Student: What surface does this 69-residue minibinder cover on its target, a thioredoxin family protein from Mycoplasmoides?

The target sequence: MSGFKLIKLSELEKILDDTSQPLDKPLVVLFKWEKCGVCTVNVPIIEKLLSSPEVIGTTYNYWIDVDKEDIWEEDQNNPRWQITVAPTYHVYDKNRKLVFEHRAFLSLEILKDVIQKQI

The starting binder: NILRWILERLRAMEDPTIDRAADLLERRYEQDPEAVAPFLDAFEYVLRHGSDASVREVVDLFLEKFESQ

Predicted complex (target, then binder):
Amino acid sequence: MSGFKLIKLSELEKILDDTSQPLDKPLVVLFKWEKCGVCTVNVPIIEKLLSSPEVIGTTYNYWIDVDKEDIWEEDQNNPRWQITVAPTYHVYDKNRKLVFEHRAFLSLEILKDVIQKQI
Amino acid sequence: NILRWILERLRAMEDPTIDRAADLLERRYEQDPEAVAPFLDAFEYVLRHGSDASVREVVDLFLEKFESQ
């Protein structure tokens, strides 16, 4: 509910490719698959941050199913998206620029600092 | 044995809160290994590649989920 919303990669691409006006909030995008072991621990920690008073409502929060979208780098099927590990986190600013990428376990303190710089 | 490795590394940090998590992890693994399996993966990762802060984040989540059960 207050965590990451699953979207299709095509929907994320529409959001990122529509440059007609700035976004009203930054994007936090999580790339993972459903049974990723590290994700089952890391994502609840991150979602706790995203629902905290300091952060709630300041970002759009989406996740992409890397298996369903077939975007693992080792498969080399998508030149735009090359995901090497789950979880992978992206933060895009209001101008849709990728300003942060982190692979594997992401600390709450690091993400909080990144988000606060973008709002 | 990955559990033993994790417990040794956690206990080496000489922190009472982390020690409490290590003891609980050991007990819960004995009861239901599958219930704690994601935490074994996460602990292994942060102990190999993460900072002490990342270890503490996993410890805090583990205690939150399992200490009241």

Tutor: It covers a largely nonpolar patch, formed by the target's helical residues Val41, Pro44, Ile45 and Leu108 and a loop carrying Ala104, Phe105 and Ser107. Binder helices 3 and 4 lie across it, and binder Glu64 makes a salt bridge with target Lys48. All structures and binding outcomes here are computed, not measured. Each design is built from the best so far, the incumbent, and compared with it.

Student: Binder Val46, in helix 3, rests on target Phe105. Is the V46M variant a weaker or stronger partner?

Tutor: Weaker, the prediction suggests. No reliable placement emerges for it, so there are no new contacts to inspect. Methionine may be too long for a space that compact valine suits. Val46 stays.

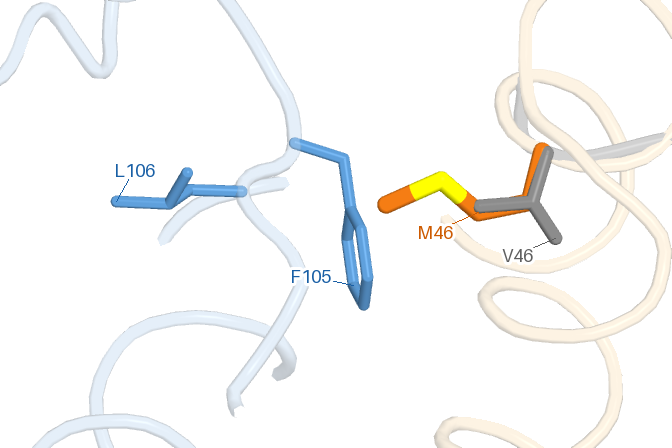
V46M is overlaid on the earlier pose, with the old side chain gray, the new one orange, and target Phe105 and Leu106 blue. In every panel, a dashed line is a polar contact in that particular model; the text counts only contacts that most of the models share.

Student: In the same helix, binder Phe39 touches target Val41. Would F39I be worth keeping?

Tutor: No, predicted binding declines, and the binder's position becomes uncertain. Isoleucine is also hydrophobic, so the ring's reach or flat face may be what is missed.

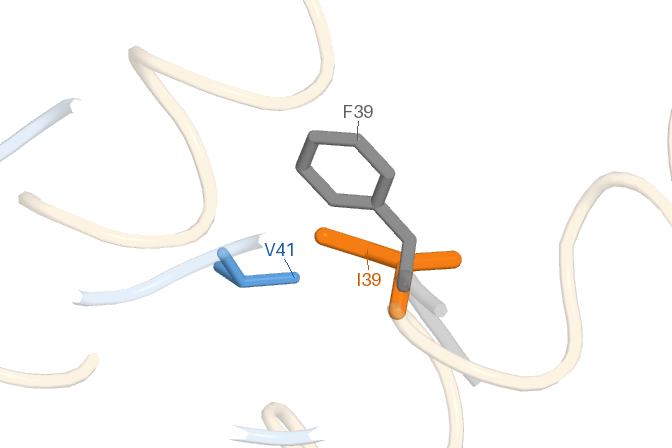
F39I is shown beside target Val41.

Student: How does F39V, at that same contact, change affinity?

Tutor: It probably lowers it, with no dependable complex predicted. Valine and isoleucine are both smaller than phenylalanine and branch near the backbone, which helices tend to disfavor. Either feature could explain both results, and Phe39 remains.

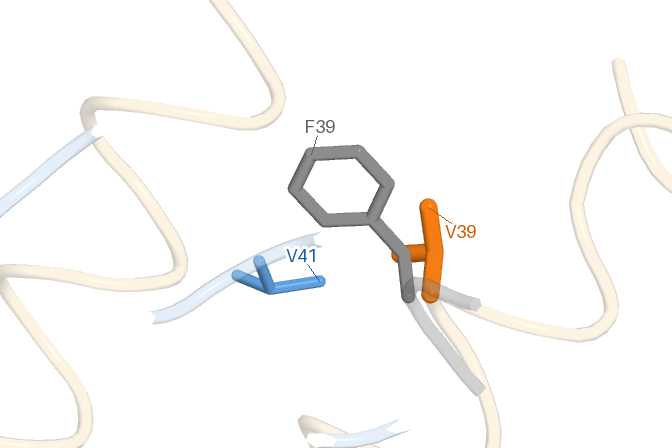
F39V is shown beside target Val41.

Student: Binder Ala42 also lies against target Val41. Does A42D make a weaker or stronger partner?

Tutor: A weaker one in the prediction, which cannot settle how it docks. Pressing a carboxylate against valine would plausibly strip water from the charge and offer nothing in return.

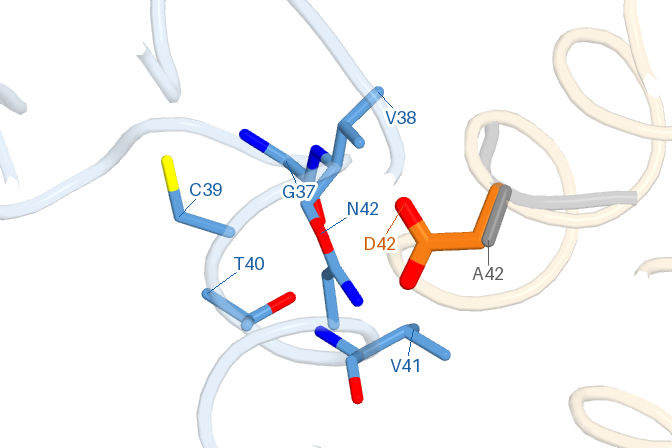
A42D is overlaid on the earlier pose, near target Gly37 through Asn42.

Student: In helix 4, binder Leu61 contacts target Val41, Pro44 and Ile45. If L61Y were adopted, would it be worth keeping?

Tutor: Yes, predicted binding improves greatly. Tyr61 meets the same residues, and its broad ring probably covers their nonpolar surface more fully. Binder Glu57 also gains a hydrogen bond to target Ser107, so some of the benefit may come from how the helix sits. This design becomes the incumbent.

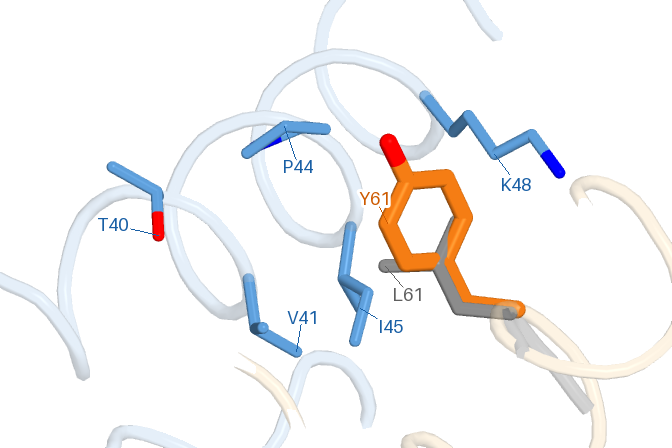
L61Y is shown with target Val41, Pro44, Ile45 and Lys48.

Student: Binder Ala53 grazes target Glu109. Binder Glu57 touches target Ile45, Ser107 and Leu108 and hydrogen-bonds to Ser107 and the Leu108 backbone, but sits near the like charge of Glu109. How does A53Y/E57W change affinity?

Tutor: It is expected to lower it sharply, and no convincing complex emerges. Lost hydrogen bonds or crowding by two large rings could be responsible, but this pair cannot separate the causes.

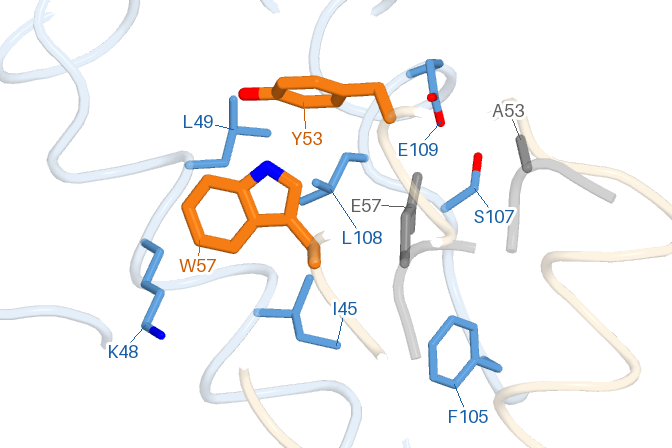
A53Y/E57W is shown with target Ile45, Ser107, Leu108 and Glu109.

Student: With only that glutamate changed, is E57L a weaker or stronger partner?

Tutor: Far weaker, by prediction, and without a settled position. Leucine removes any repulsion from target Glu109, but its side chain cannot accept hydrogen bonds from Ser107 or the Leu108 backbone. Those bonds seem to be worth more than the nearby charge costs.

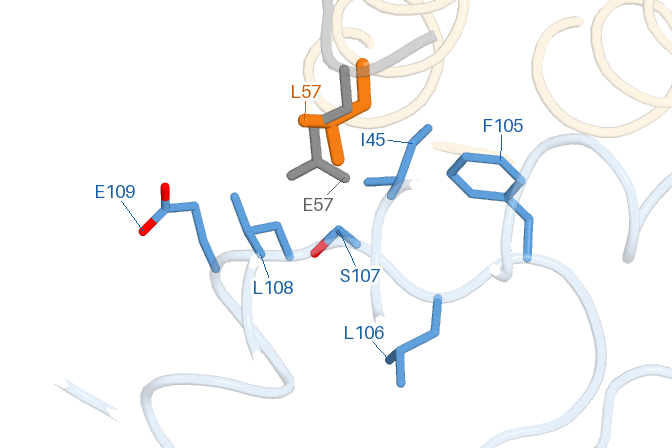
E57L is shown with target Ile45 and Phe105 through Glu109.

Student: Back at binder Ala42, against target Val41, would A42W be worth adopting?

Tutor: No, computed binding falls steeply, and the docking is unresolved. Since both aspartate and tryptophan do worse, the helix probably comes close enough here to favor a small nonpolar side chain.

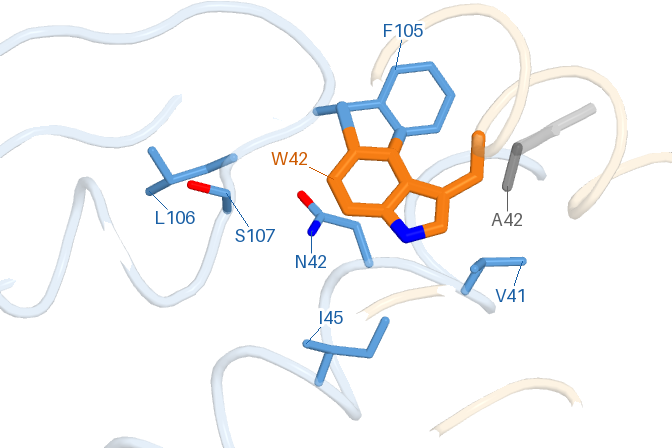
A42W is shown with target Val41, Asn42, Ile45 and Phe105.

Student: Binder Glu30, in helix 2, has no consistent contact with the target. What does E30R do to affinity?

Tutor: It leaves predicted affinity about the same. Arg30 makes no lasting contact either, which probably explains why reversing the charge matters so little. The incumbent keeps Glu30.

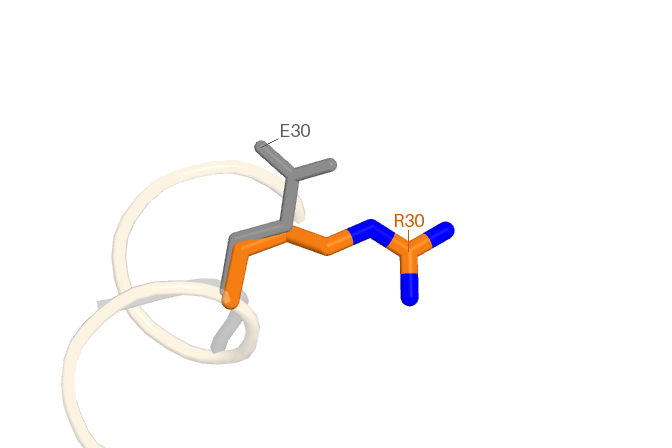
E30R is shown with no target residue near enough to draw.

Student: Binder Glu57 bonds to target Ser107 and Leu108, while Tyr61 covers target Val41, Pro44 and Ile45. Is E57L/Y61V weaker or stronger?

Tutor: Much weaker, the prediction indicates, with no trustworthy arrangement. Valine would offer less surface than tyrosine, but E57L alone already causes a large decline, so the share due to Y61V is unknown.

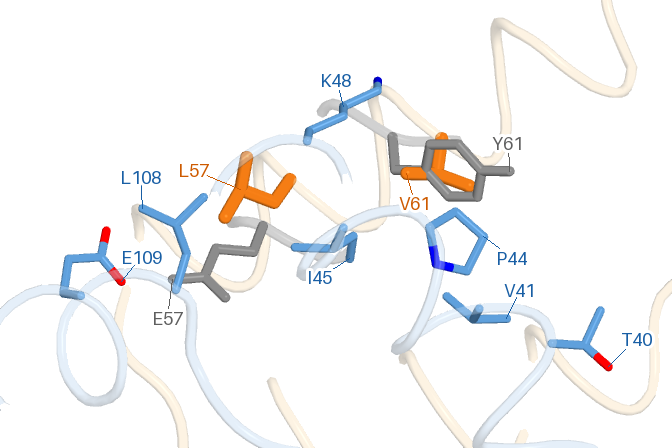
E57L/Y61V is shown with target Val41, Pro44, Ile45 and Leu108.

Student: In helix 4, binder Ser54 touches target Phe105, and binder Val58 touches both Phe105 and Val41. Would S54M/V58Y be worth keeping?

Tutor: No, modelled binding drops a long way, and the binder finds no clear seat. Both substitutions add bulk near Phe105 and might hold the helix off the target, though neither is tested alone.

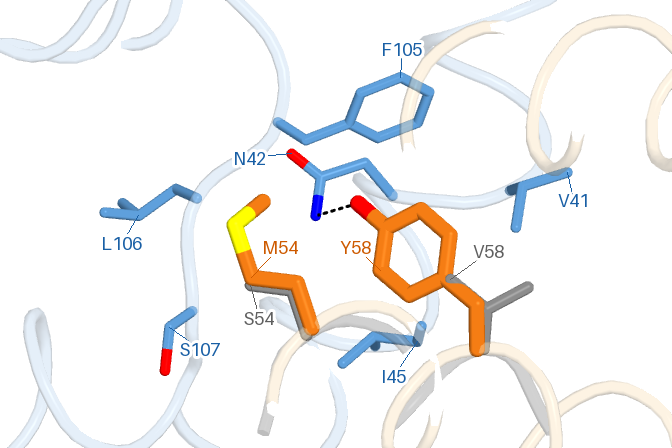
S54M/V58Y is shown with target Val41, Ile45 and Phe105.

Student: How does S54A, at that same Phe105 contact, change affinity?

Tutor: Hardly at all, by prediction. Ala54 still lies against the target's ring, which suggests that the serine hydroxyl contributes little. The incumbent retains Ser54.

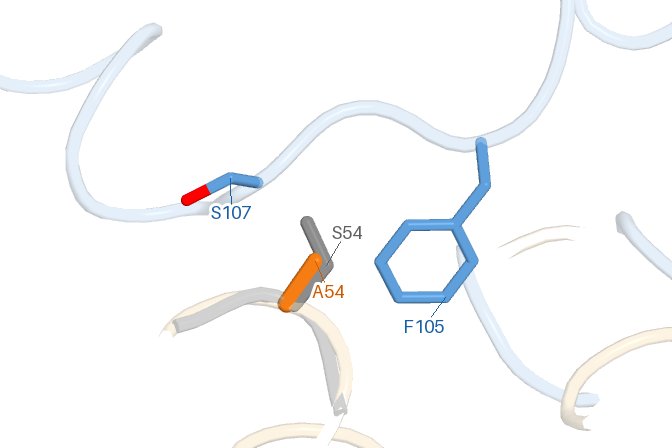
S54A is shown with target Phe105 and Ser107.

Student: Take binder Ala53, beside target Glu109, and binder Glu57, bonded to Ser107 and Leu108. Is A53E/E57M a weaker or stronger partner?

Tutor: It is predicted to be far weaker, with its placement in doubt. Methionine has roughly glutamate's length but lacks the carboxylate, and Glu53 could repel target Glu109. Either might contribute.

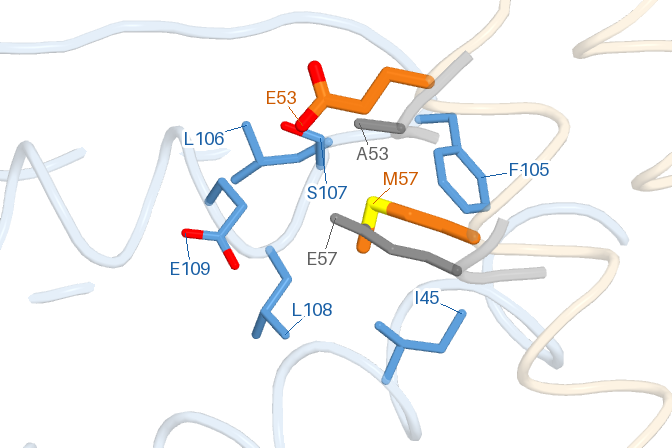
A53E/E57M is shown with target Ile45 and Phe105 through Glu109.

Student: Binder Tyr45, in helix 3, leans on target Ala104 and Phe105. If Y45N were adopted, would it be worth keeping?

Tutor: Yes, predicted binding improves. Asn45 trades that packing for a hydrogen bond to the Phe105 backbone. A loop can leave backbone groups available for bonding, and a short polar side chain may suit this edge better than a ring does. The new incumbent carries Asn45 and Tyr61.

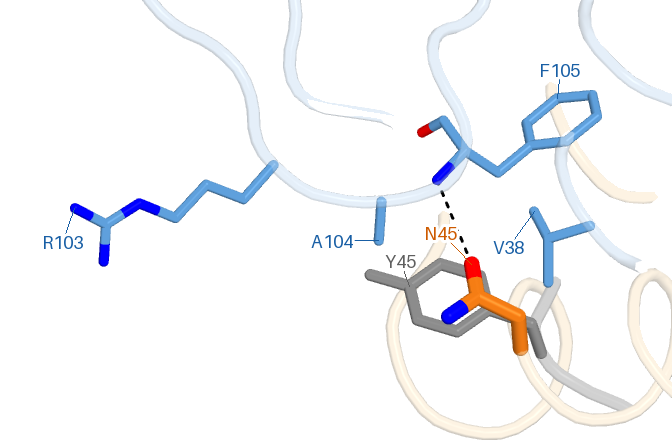
Y45N is shown with target Val38, Arg103, Ala104 and Phe105.

Student: Binder Asn45 now has that backbone bond, and binder Ala53 has no stable target contact. How does N45D/A53T change affinity?

Tutor: It is expected to raise it. Asp45 keeps the bond and also contacts target Val38, while Thr53 brushes target Ser107 and Glu109. Binder Glu57 gains a hydrogen bond to the Glu109 backbone. The fit around the loop may be closer, but neither substitution can take the credit alone. Both pass into the incumbent.

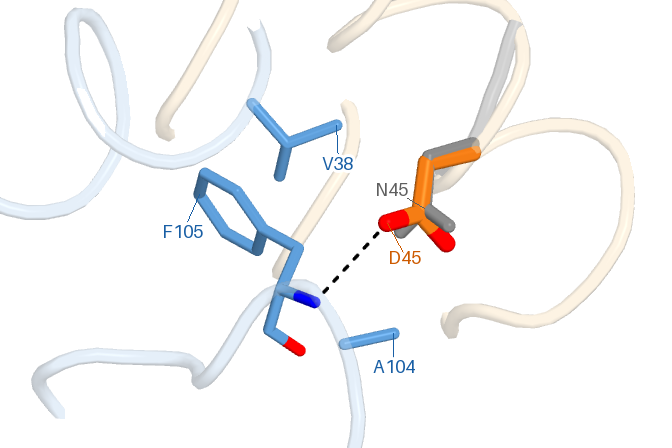
N45D is shown with target Val38, Ala104 and Phe105.

Student: Binder Glu57 now bonds to target Ser107 and the backbones of Leu108 and Glu109, and Tyr61 still covers target Val41, Pro44 and Ile45. Is E57M/Y61D weaker or stronger?

Tutor: Far weaker in the prediction, which yields no credible complex. The pair removes the bonding carboxylate at 57 and puts a charge where a ring meets nonpolar surface. Both are plausible costs.

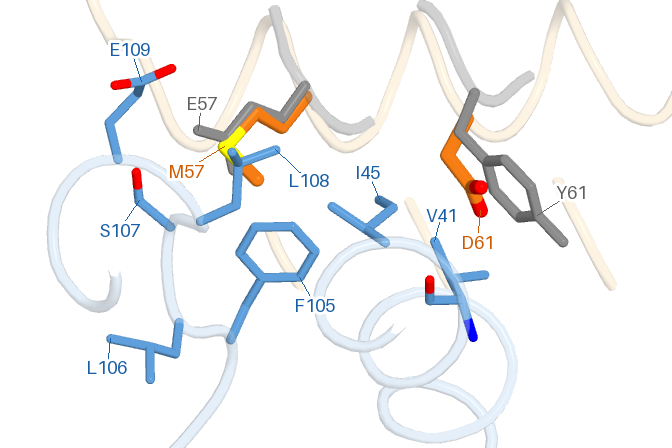
E57M/Y61D is overlaid on the earlier pose, near target Val41, Ile45, Ser107 and Leu108.

Student: Binder Ser54 still touches target Phe105. Would S54A be worth keeping in this incumbent?

Tutor: Not especially; computed binding barely changes. Alanine again preserves the contact, so either small residue seems to serve. Ser54 stays.

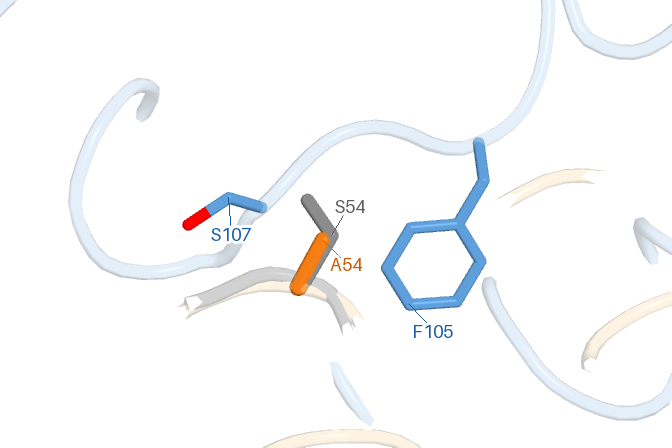
S54A is shown next to target Phe105 and Ser107.

Student: Binder Pro38, in helix 3, sits against target Gly37 and Thr40, while binder Glu57 bonds to Ser107, Leu108 and Glu109. How does P38N/E57R change affinity?

Tutor: Predicted affinity falls heavily, and no definite binding position remains. Arginine is a hydrogen-bond donor, so it is probably a poor replacement for an acceptor facing backbone NH groups. The effect of P38N cannot be separated out.

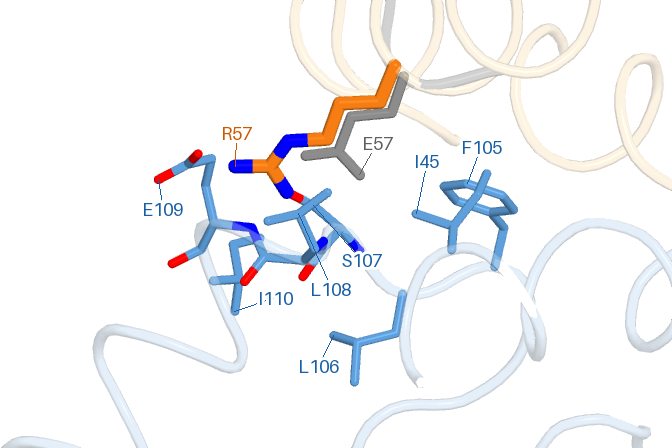
E57R is overlaid on the earlier pose, near target Ile45 and Phe105 through Ile110.

Student: Changing only that proline against Gly37 and Thr40, is P38E a weaker or stronger partner?

Tutor: Much weaker, according to the prediction, with no reliable contacts to examine. Proline's compact ring may nestle against the target's glycine in a way that long, charged glutamate cannot, or its rigidity may help shape this part of the binder.

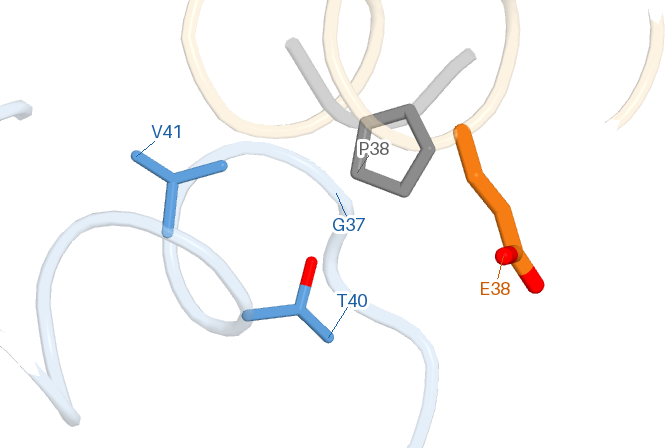
P38E is overlaid on the earlier pose, near target Gly37, Thr40 and Val41.

Student: Which design comes out best overall?

Tutor: The one carrying Y45D/A53T/L61Y relative to the start. It is predicted to bind far better than the starting binder, and its interface is modelled with confidence.

Its sequence: NILRWILERLRAMEDPTIDRAADLLERRYEQDPEAVAPFLDAFEDVLRHGSDTSVREVVDYFLEKFESQ

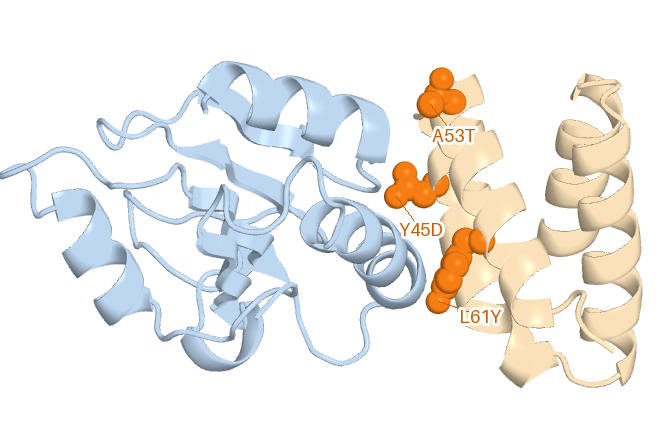
The whole final complex shows the target in pale blue and the binder in pale orange, with side chains that differ from the start as orange spheres.

Student: What does this target want from a binder?

Tutor: The predictions favor nonpolar cover around target Val41 and Phe105. On the binder, that means tyrosine at 61, phenylalanine at 39, compact Ala42 and Val46, and serine or alanine at 54, with Pro38 against target Gly37 and Thr40. Binder Val58 and the Glu64 salt bridge persist too, though no design isolates their value.

They also favor hydrogen-bond acceptors for the target's backbone: asparagine or aspartate at binder position 45 for Phe105, and glutamate at 57 for Leu108 and Glu109, along with neighboring Ser107. They argue against replacing that glutamate, even with a like charge nearby, and against charge or bulk at 42, smaller branched residues at 39, methionine at 46 and glutamate at 38. A larger ring helps predicted binding at 61 but hurts it at 42, so side-chain size has to suit the room at each position.